# Reading a nanobody interface with UPF0237 protein JOZ94_30920

A glutamine sits on a strand of UPF0237 protein JOZ94_30920, from Hyphomicrobiales, offering hydrogen bonds through both its side chain and its backbone. The starting nanobody lays its CDR3 loop along this strand, while CDR2 meets a neighbouring helix. All structures and binding effects described here are computed predictions rather than measurements.

Target sequence: MKSPRSPRPTRNTDPGPQPAAHPAPLSGRAIVTIIGSDRVGIIAGIANVIAEANVNILDISQSVIREFFTMIMMVDLSAASISFEALADNLARKGTNLGVKVEIQREEIFKAMHRI

Starting binder: QVQLQESGGGLVQAGGSLRLSCAASGNTSSINLMGWYRQAPGKERELVASILNERIKKYADSVKGRFTISRDNAKNTVYLQMNSLKPEDTAVYYCAANTRRNWRYSFEGGGEFDYWGQGTQVTVSS

The predicted pose of the binder on its target:
């Protein structure tokens, strides 16, 4: 059994019988964002990190604007073999090696923060 | 520019196997996504499988567990191993590649492909 790796599960504010609306929608999806200078190997490098974590890519949108590479991926974390925090760290480190900024946010947190 | 050449089609009995190959040539370093589509007579072209790199793969529900897509980047070749073939798999199979720098792709709904092969016929007899 994989041990939880989150810094501190927050259950002290559970409001009693909670409908599964939160966190059921967050159970598998996250948004990966990549921004930086356009260079060879960005897609392959990031896709390799995602594949090694046993994460499925659902959607990709790539735009190159002048010299800037941008990409957004929707991914499914439901079968992930590592914690969200470990995946985020691995993506950030690979991004640094490739000269791009890579971030990942859970979908429901992304939507709440960006009102979408 | 990119050119795609399919091979490996043919006539096979139901339950049999075929392996399709698609060799890419030209500016192959620009290829970001490859896939296989098929078109049966009187039907629209449908996605069969797609592959982003050697690891990120997607299959149509109708072929899951029977077909395997793979990619050898050193040879710029993508393969479709087709097992347990059924008469319903009879179609012209097309290799496709996307080289665009601005693109979107849904692994459930497909997306943009700007280069296509000429197709290879697969016929599965009962």

Residues are numbered sequentially along each chain, without an antibody scheme. Every substitution is in the binder.

## Step 1: p.Arg55Gln, p.Tyr105Trp, p.Ser106Asn, p.Phe107Leu

Q: How do these four substitutions change the starting design?

A: The variant is predicted to bind better and becomes the running best. Gln55 keeps arginine's contacts with target Asn48 and Ala51. Trp105 retains the backbone hydrogen bond to target Ile60 and adds packing against it, while Asn106 gives up serine's bond to target Asp59. Leu107 still holds target Leu58 but lacks phenylalanine's reach to Ile57 and Ile60.

Elsewhere, binder Lys58 gains bonds to the target backbone at Ile57 and Leu58, as does binder Arg101 at Val64. No single substitution can take the credit.

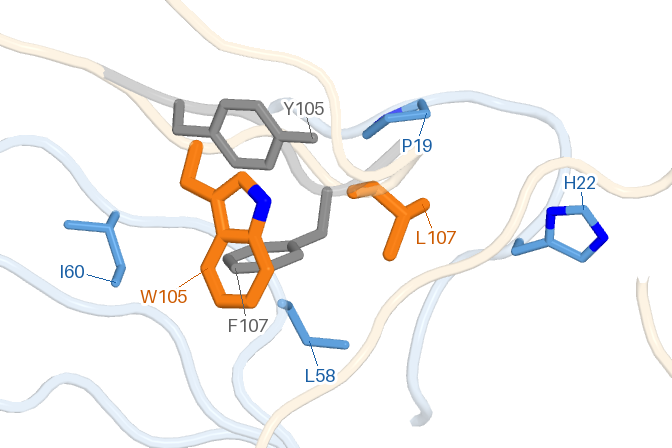
p.Phe107Leu and p.Tyr105Trp near target Leu58 and Ile60, with old side chains gray, new ones orange and target residues blue. These views use one predicted model apiece and draw its polar contacts as dashes; only those that persist from model to model count as bonds in the text.

## Step 2: p.Asn102Arg

Q: What happens when this CDR3 amide becomes long and positively charged?

A: With p.Asn102Arg, the design is predicted to bind worse. Asn102 hydrogen-bonds to target Ser63 and the backbone of Val64. Arginine only grazes that stretch, and the pose shifts, suggesting that the short amide fits more closely. Asn102 stays.

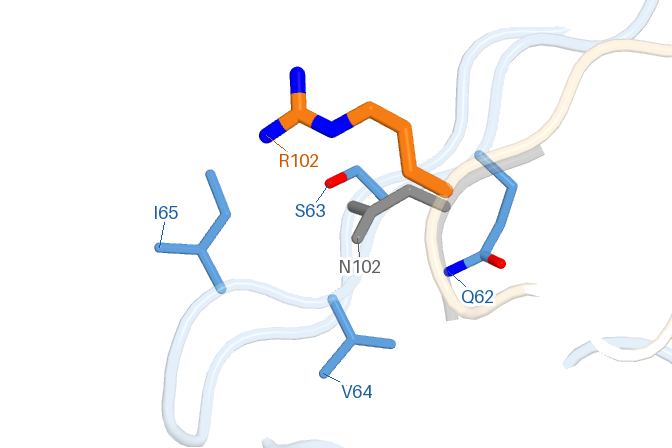
p.Asn102Arg beside target Gln62, Ser63, Val64 and Ile65.

## Step 3: p.Lys58Leu, p.Arg101Asn, p.Trp103Asn, p.Arg104Ile

Q: What follows from replacing three basic residues and a tryptophan?

A: This set is predicted to bind far worse and is dropped. In the running best, Lys58 bonds to the target backbone, Arg101 and Arg104 form salt bridges with target Asp38 and Asp59, and Trp103 rests against target Ile43, Ile60 and Gln62. The variant cannot be placed reliably, and the individual effects cannot be separated.

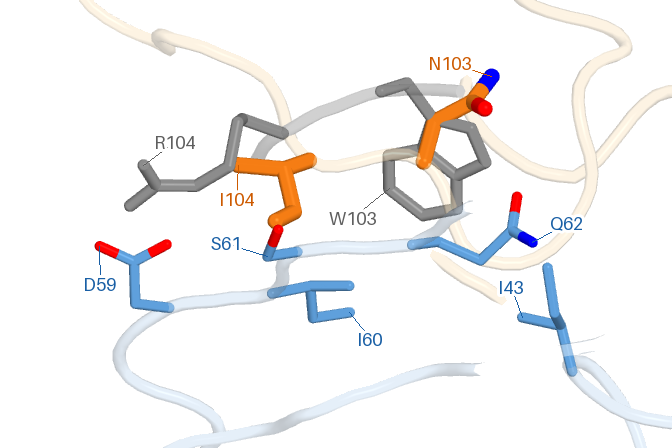
p.Trp103Asn and p.Arg104Ile with target Ile43, Asp59, Ile60 and Gln62.

## Step 4: p.Leu107Val

Q: Does shortening this aliphatic side chain matter?

A: Predicted binding is about the same with p.Leu107Val, so Leu107 remains. Both residues touch target Leu58 and pair with its backbone, which may explain the tolerance. As the pose shifts, binder Asn53 gains a bond to target Asn48 and binder Leu52 leaves target Ala47.

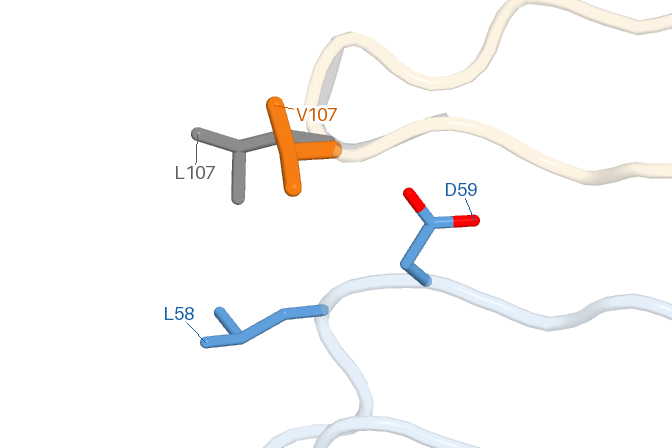
p.Leu107Val beside target Leu58 and Asp59.

## Step 5: p.Asn32Tyr

Q: How does an aromatic ring fare in CDR1?

A: The p.Asn32Tyr variant is predicted to bind worse and is set aside. Tyrosine packs against target Ile43, which asparagine only brushes, so the contacts do not explain the decline.

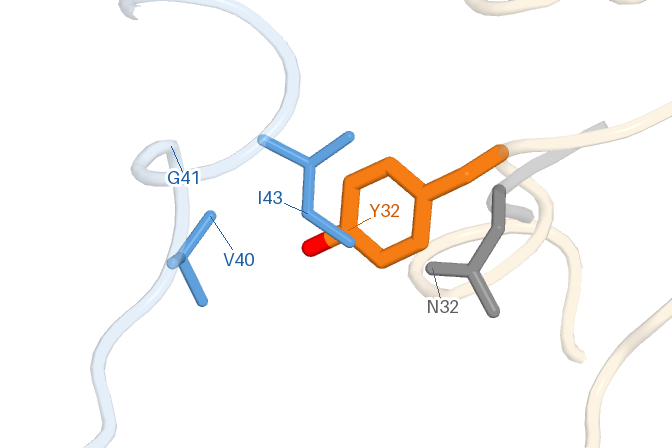
p.Asn32Tyr near target Val40, Gly41 and Ile43.

## Step 6: p.Leu52Ser

Q: What does a small hydroxyl side chain do opposite the target helix?

A: With p.Leu52Ser, the nanobody is predicted to bind far worse. Leucine covers target Ile43 and Ala47, whereas serine makes no lasting contact. Binder Asn53 and Gln55 also lose their helix contacts, although binder Glu54 now meets target Ile43 and Ala44. This nonpolar patch probably needs a hydrophobic partner, and Leu52 is kept.

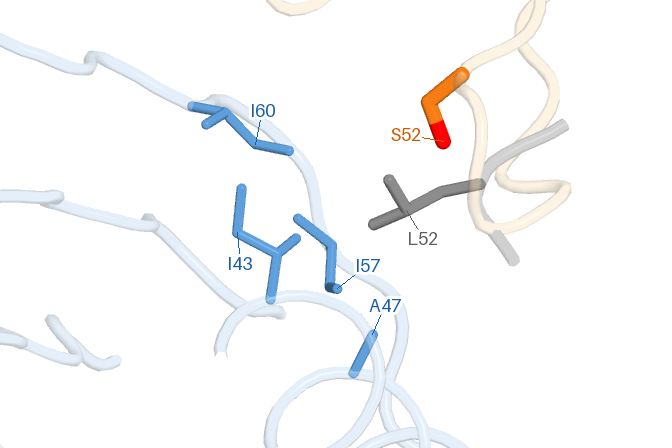
p.Leu52Ser with target Ile43, Ala47, Ile57 and Ile60.

## Step 7: p.Ile56Glu, p.Arg101Ile, p.Trp105Leu, p.Glu108Ile

Q: What comes of redistributing charged and nonpolar groups across two loops?

A: The combination is predicted to bind far worse, leaving the running best unchanged. No dependable pose emerges. Glutamate would bring charge to target Ala47, Ala51 and Ile57, where Ile56 sits. However, Arg101's salt bridge and the Trp105 ring on target Ile60 also disappear, so the cause is uncertain. Glu108 has no stable contact to lose.

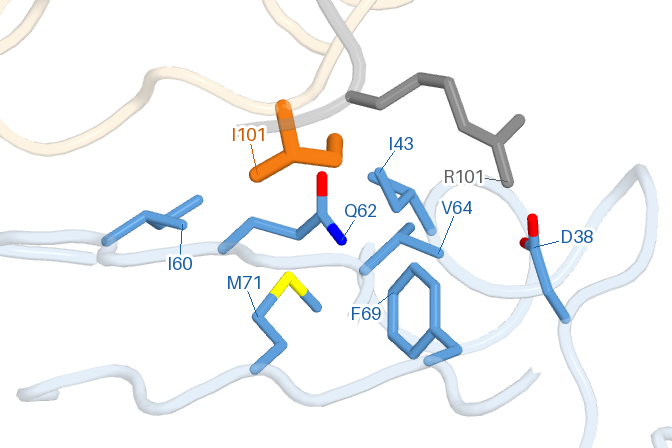
p.Arg101Ile with target Asp38, Gln62 and Val64.

## Step 8: p.Ile56Pro

Q: How does proline compare with isoleucine in CDR2?

A: Alone, p.Ile56Pro gives a design predicted to bind far worse, with no trustworthy placement. Isoleucine lies against target Ala47, Ala51 and Ile57, between helix and strand. Proline may fill that space poorly or distort the loop. Ile56 stays.

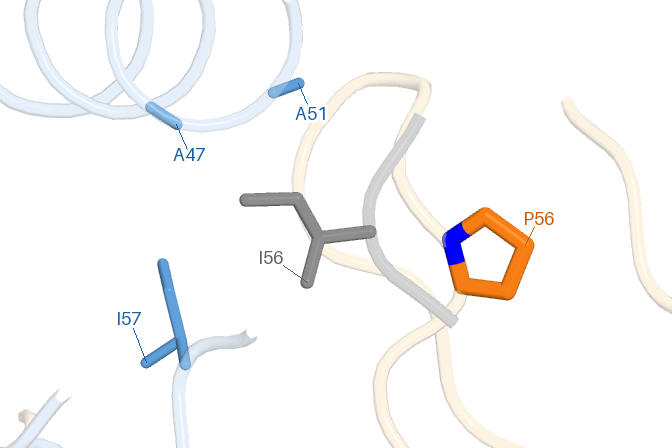
p.Ile56Pro with target Ala47, Ala51 and Ile57.

## Step 9: p.Asn32Leu, p.Gln55Pro, p.Arg101Ser, p.Trp103Gly

Q: What is the effect of changing all three CDRs together?

A: The result is predicted to bind far worse and is discarded. Its pose is unresolved. Asn32 hardly meets the target, but the other substitutions remove side chains that bond to target Asn48, Asp38 and Gln62, along with Trp103's broad packing surface. Any of the four could contribute.

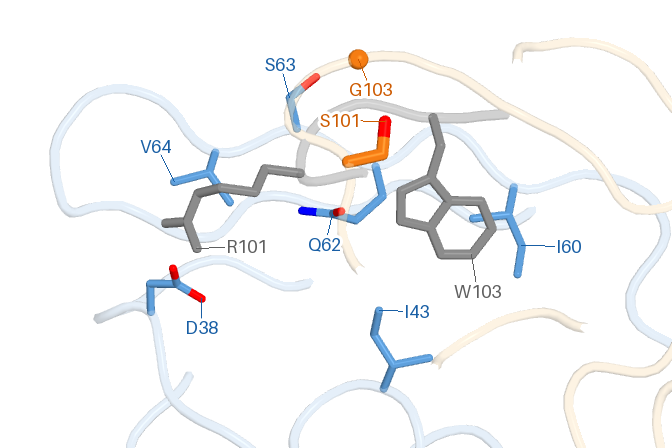
p.Trp103Gly and p.Arg101Ser with target Asp38, Ile43, Ile60 and Gln62.

## Step 10: p.Arg101Gly

Q: What if only this arginine side chain is removed?

A: The p.Arg101Gly design is predicted to bind worse, so arginine is retained. Its salt bridge to target Asp38 and its contacts with Val64 give way to a backbone bond to target Gln62. Binder Leu52, Gln55 and Asn102 lose contacts too, though Trp103 reaches target Met71. Lost side-chain interactions and a looser loop are both plausible causes.

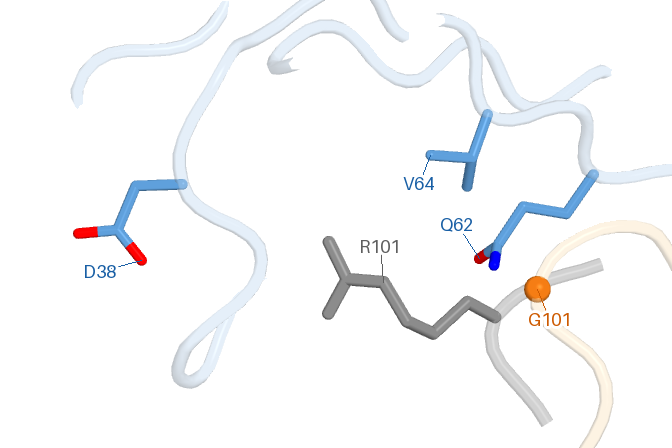
p.Arg101Gly near target Asp38, Gln62 and Val64.

## Step 11: p.Trp103Ile

Q: How does a branched hydrophobic side chain compare with an indole?

A: Carrying p.Trp103Ile, the binder is predicted to bind far worse and finds no convincing pose. Tryptophan spans target Ile43, Ile60 and Gln62 and hydrogen-bonds to that glutamine. Isoleucine lacks both the flat surface and the ring NH, so hydrophobicity alone seems insufficient. Trp103 remains.

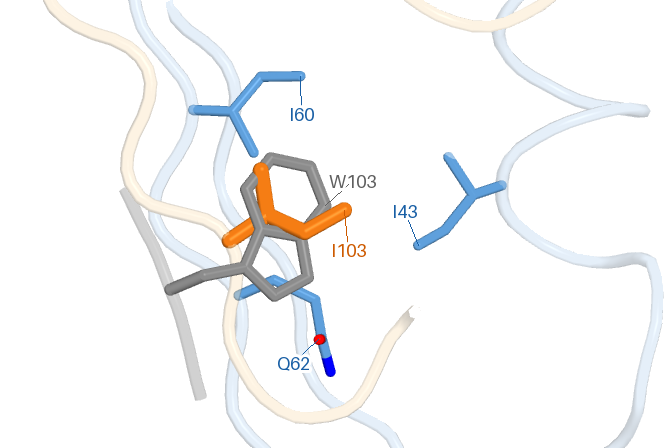
p.Trp103Ile with target Ile43, Ile60 and Gln62.

## Step 12: p.Asn102Trp

Q: What does another tryptophan do in CDR3?

A: The p.Asn102Trp variant is predicted to bind far worse and is not kept. Without a reliable pose, the reason is tentative: a bulky ring may not fit where asparagine bonds to target Ser63 and Val64. That agrees with the arginine result.

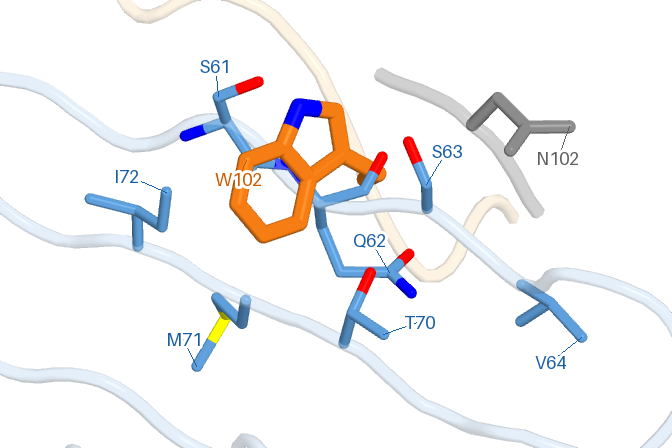
p.Asn102Trp with target Ser63, Val64 and Met71.

## Step 13: p.Arg104Asn

Q: What changes when a neutral amide faces target Asp59?

A: With p.Arg104Asn, the design is predicted to bind about as well, and Arg104 stays. The salt bridge to target Asp59 goes, and asparagine only skims Ile60 and Ser61. Binder Lys58 loses its bonds and Trp103 leaves target Ile43, while Trp105 gains contact with Asp59. The salt bridge appears dispensable.

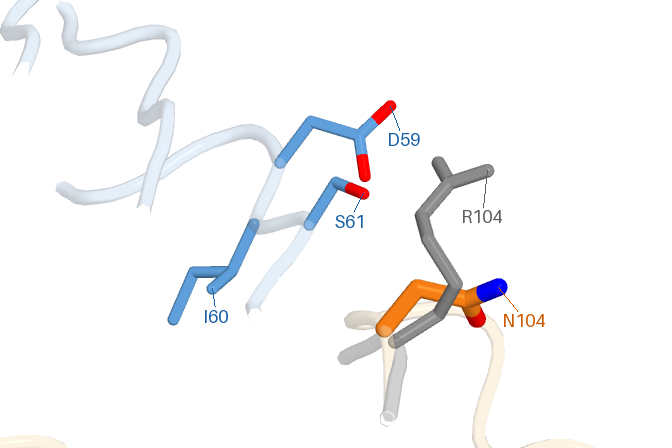
p.Arg104Asn beside target Asp59, Ile60 and Ser61.

## Step 14: p.Asn32Leu

Q: How does this CDR1 leucine fare by itself?

A: The p.Asn32Leu design is predicted to bind worse, so Asn32 is kept. Like tyrosine, leucine settles against target Ile43. Here the pose shifts, breaking binder Leu52's contact with target Ala47 and CDR3 bonds to target Ser63 and Val64. Extra packing from this position seems unhelpful.

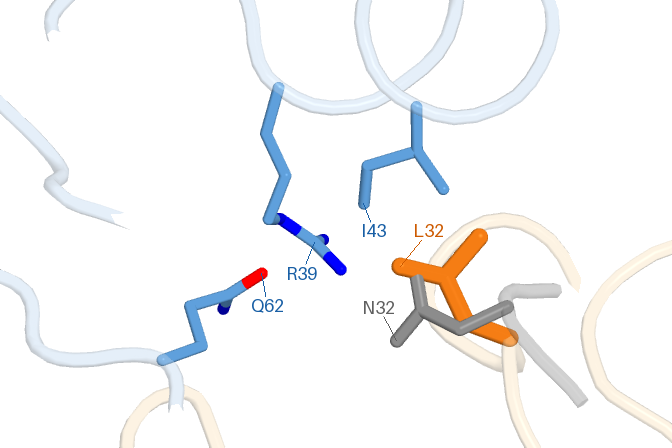
p.Asn32Leu near target Arg39, Ile43 and Gln62.

## Step 15: p.Asn53His, p.Arg101Tyr, p.Arg104Gly, p.Asn106Ile

Q: What results from exchanging two asparagines and two arginines?

A: This group is predicted to bind far worse and is dropped. Asn53 ordinarily touches target Ala44, Asn106 lightly meets the strand, and both arginines form salt bridges. Lost charge or a more flexible CDR3 might matter, but there is no credible pose to help decide.

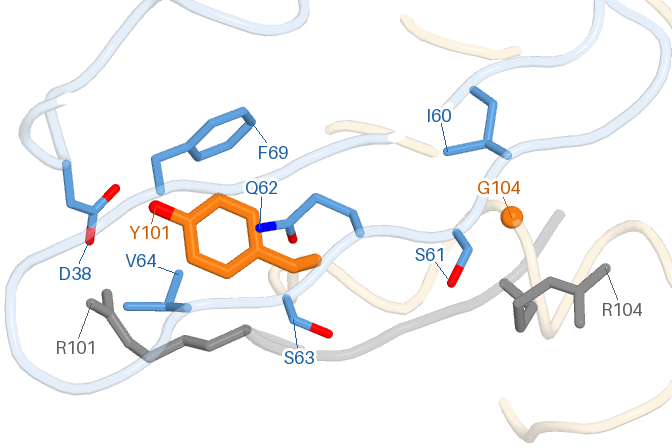
p.Arg101Tyr and p.Arg104Gly with target Asp38, Ile60, Ser61 and Val64.

## Step 16: p.Lys58Ser

Q: What happens when this CDR2 lysine shrinks to serine?

A: The p.Lys58Ser variant is predicted to bind better and becomes the running best. Lysine's bonds to the backbone of target Ile57 and Leu58 vanish, and serine makes no persistent contact. Yet binder Ile56 now reaches target Ile60, Trp103 reaches Met71, and Trp105 reaches Ile57, while CDR2 gives up some helix contacts. Removing the long, charged side chain may let these hydrophobic groups seat more closely.

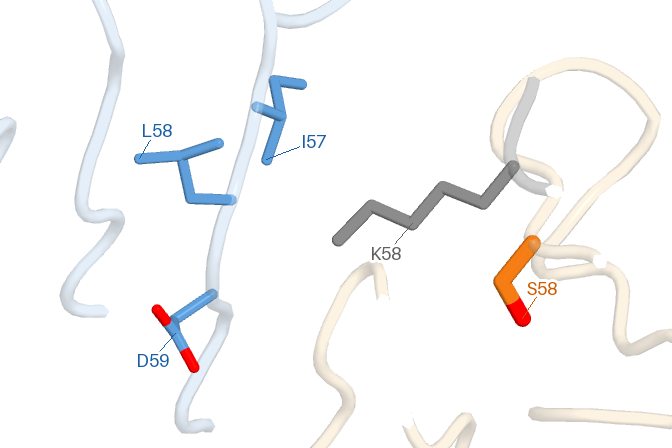
p.Lys58Ser beside target Ile57, Leu58 and Asp59.

## The final design

The overall best carries p.Arg55Gln, p.Lys58Ser, p.Tyr105Trp, p.Ser106Asn and p.Phe107Leu. It is predicted to bind far better than the start, with a confidently modelled interface.

Final binder: QVQLQESGGGLVQAGGSLRLSCAASGNTSSINLMGWYRQAPGKERELVASILNEQIKSYADSVKGRFTISRDNAKNTVYLQMNSLKPEDTAVYYCAANTRRNWRWNLEGGGEFDYWGQGTQVTVSS

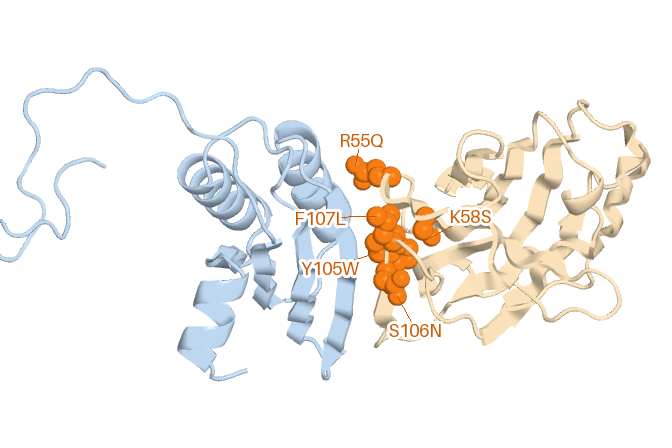
The final complex, with the target pale blue, the binder pale orange and side chains that differ from the start as orange spheres.

## What this target wants

The predictions favor a CDR3 whose backbone pairs with the target strand: binder Trp103 with Gln62, Trp105 with Ile60, and Leu107 with Leu58. Hydrophobic side chains surround that pairing. Binder position 103 suits a broad aromatic ring over target Ile43, Ile60 and Met71, while binder Leu52 and Ile56 supply aliphatic packing at the helix. Trp105 adds coverage, though its benefit is never isolated.

The predictions also favor a compact amide at binder position 102, arginine over glycine at 101, and serine over lysine at 58. Arg101 finishes against target Gln62, Val64 and Arg66, so its value need not lie in the earlier salt bridge. Position 104 tolerates asparagine, and 107 tolerates valine.

The changes to avoid, by these predictions, are serine at binder position 52, proline at 56, bulky residues at 102, loss of the ring at 103, and larger hydrophobic groups at 32.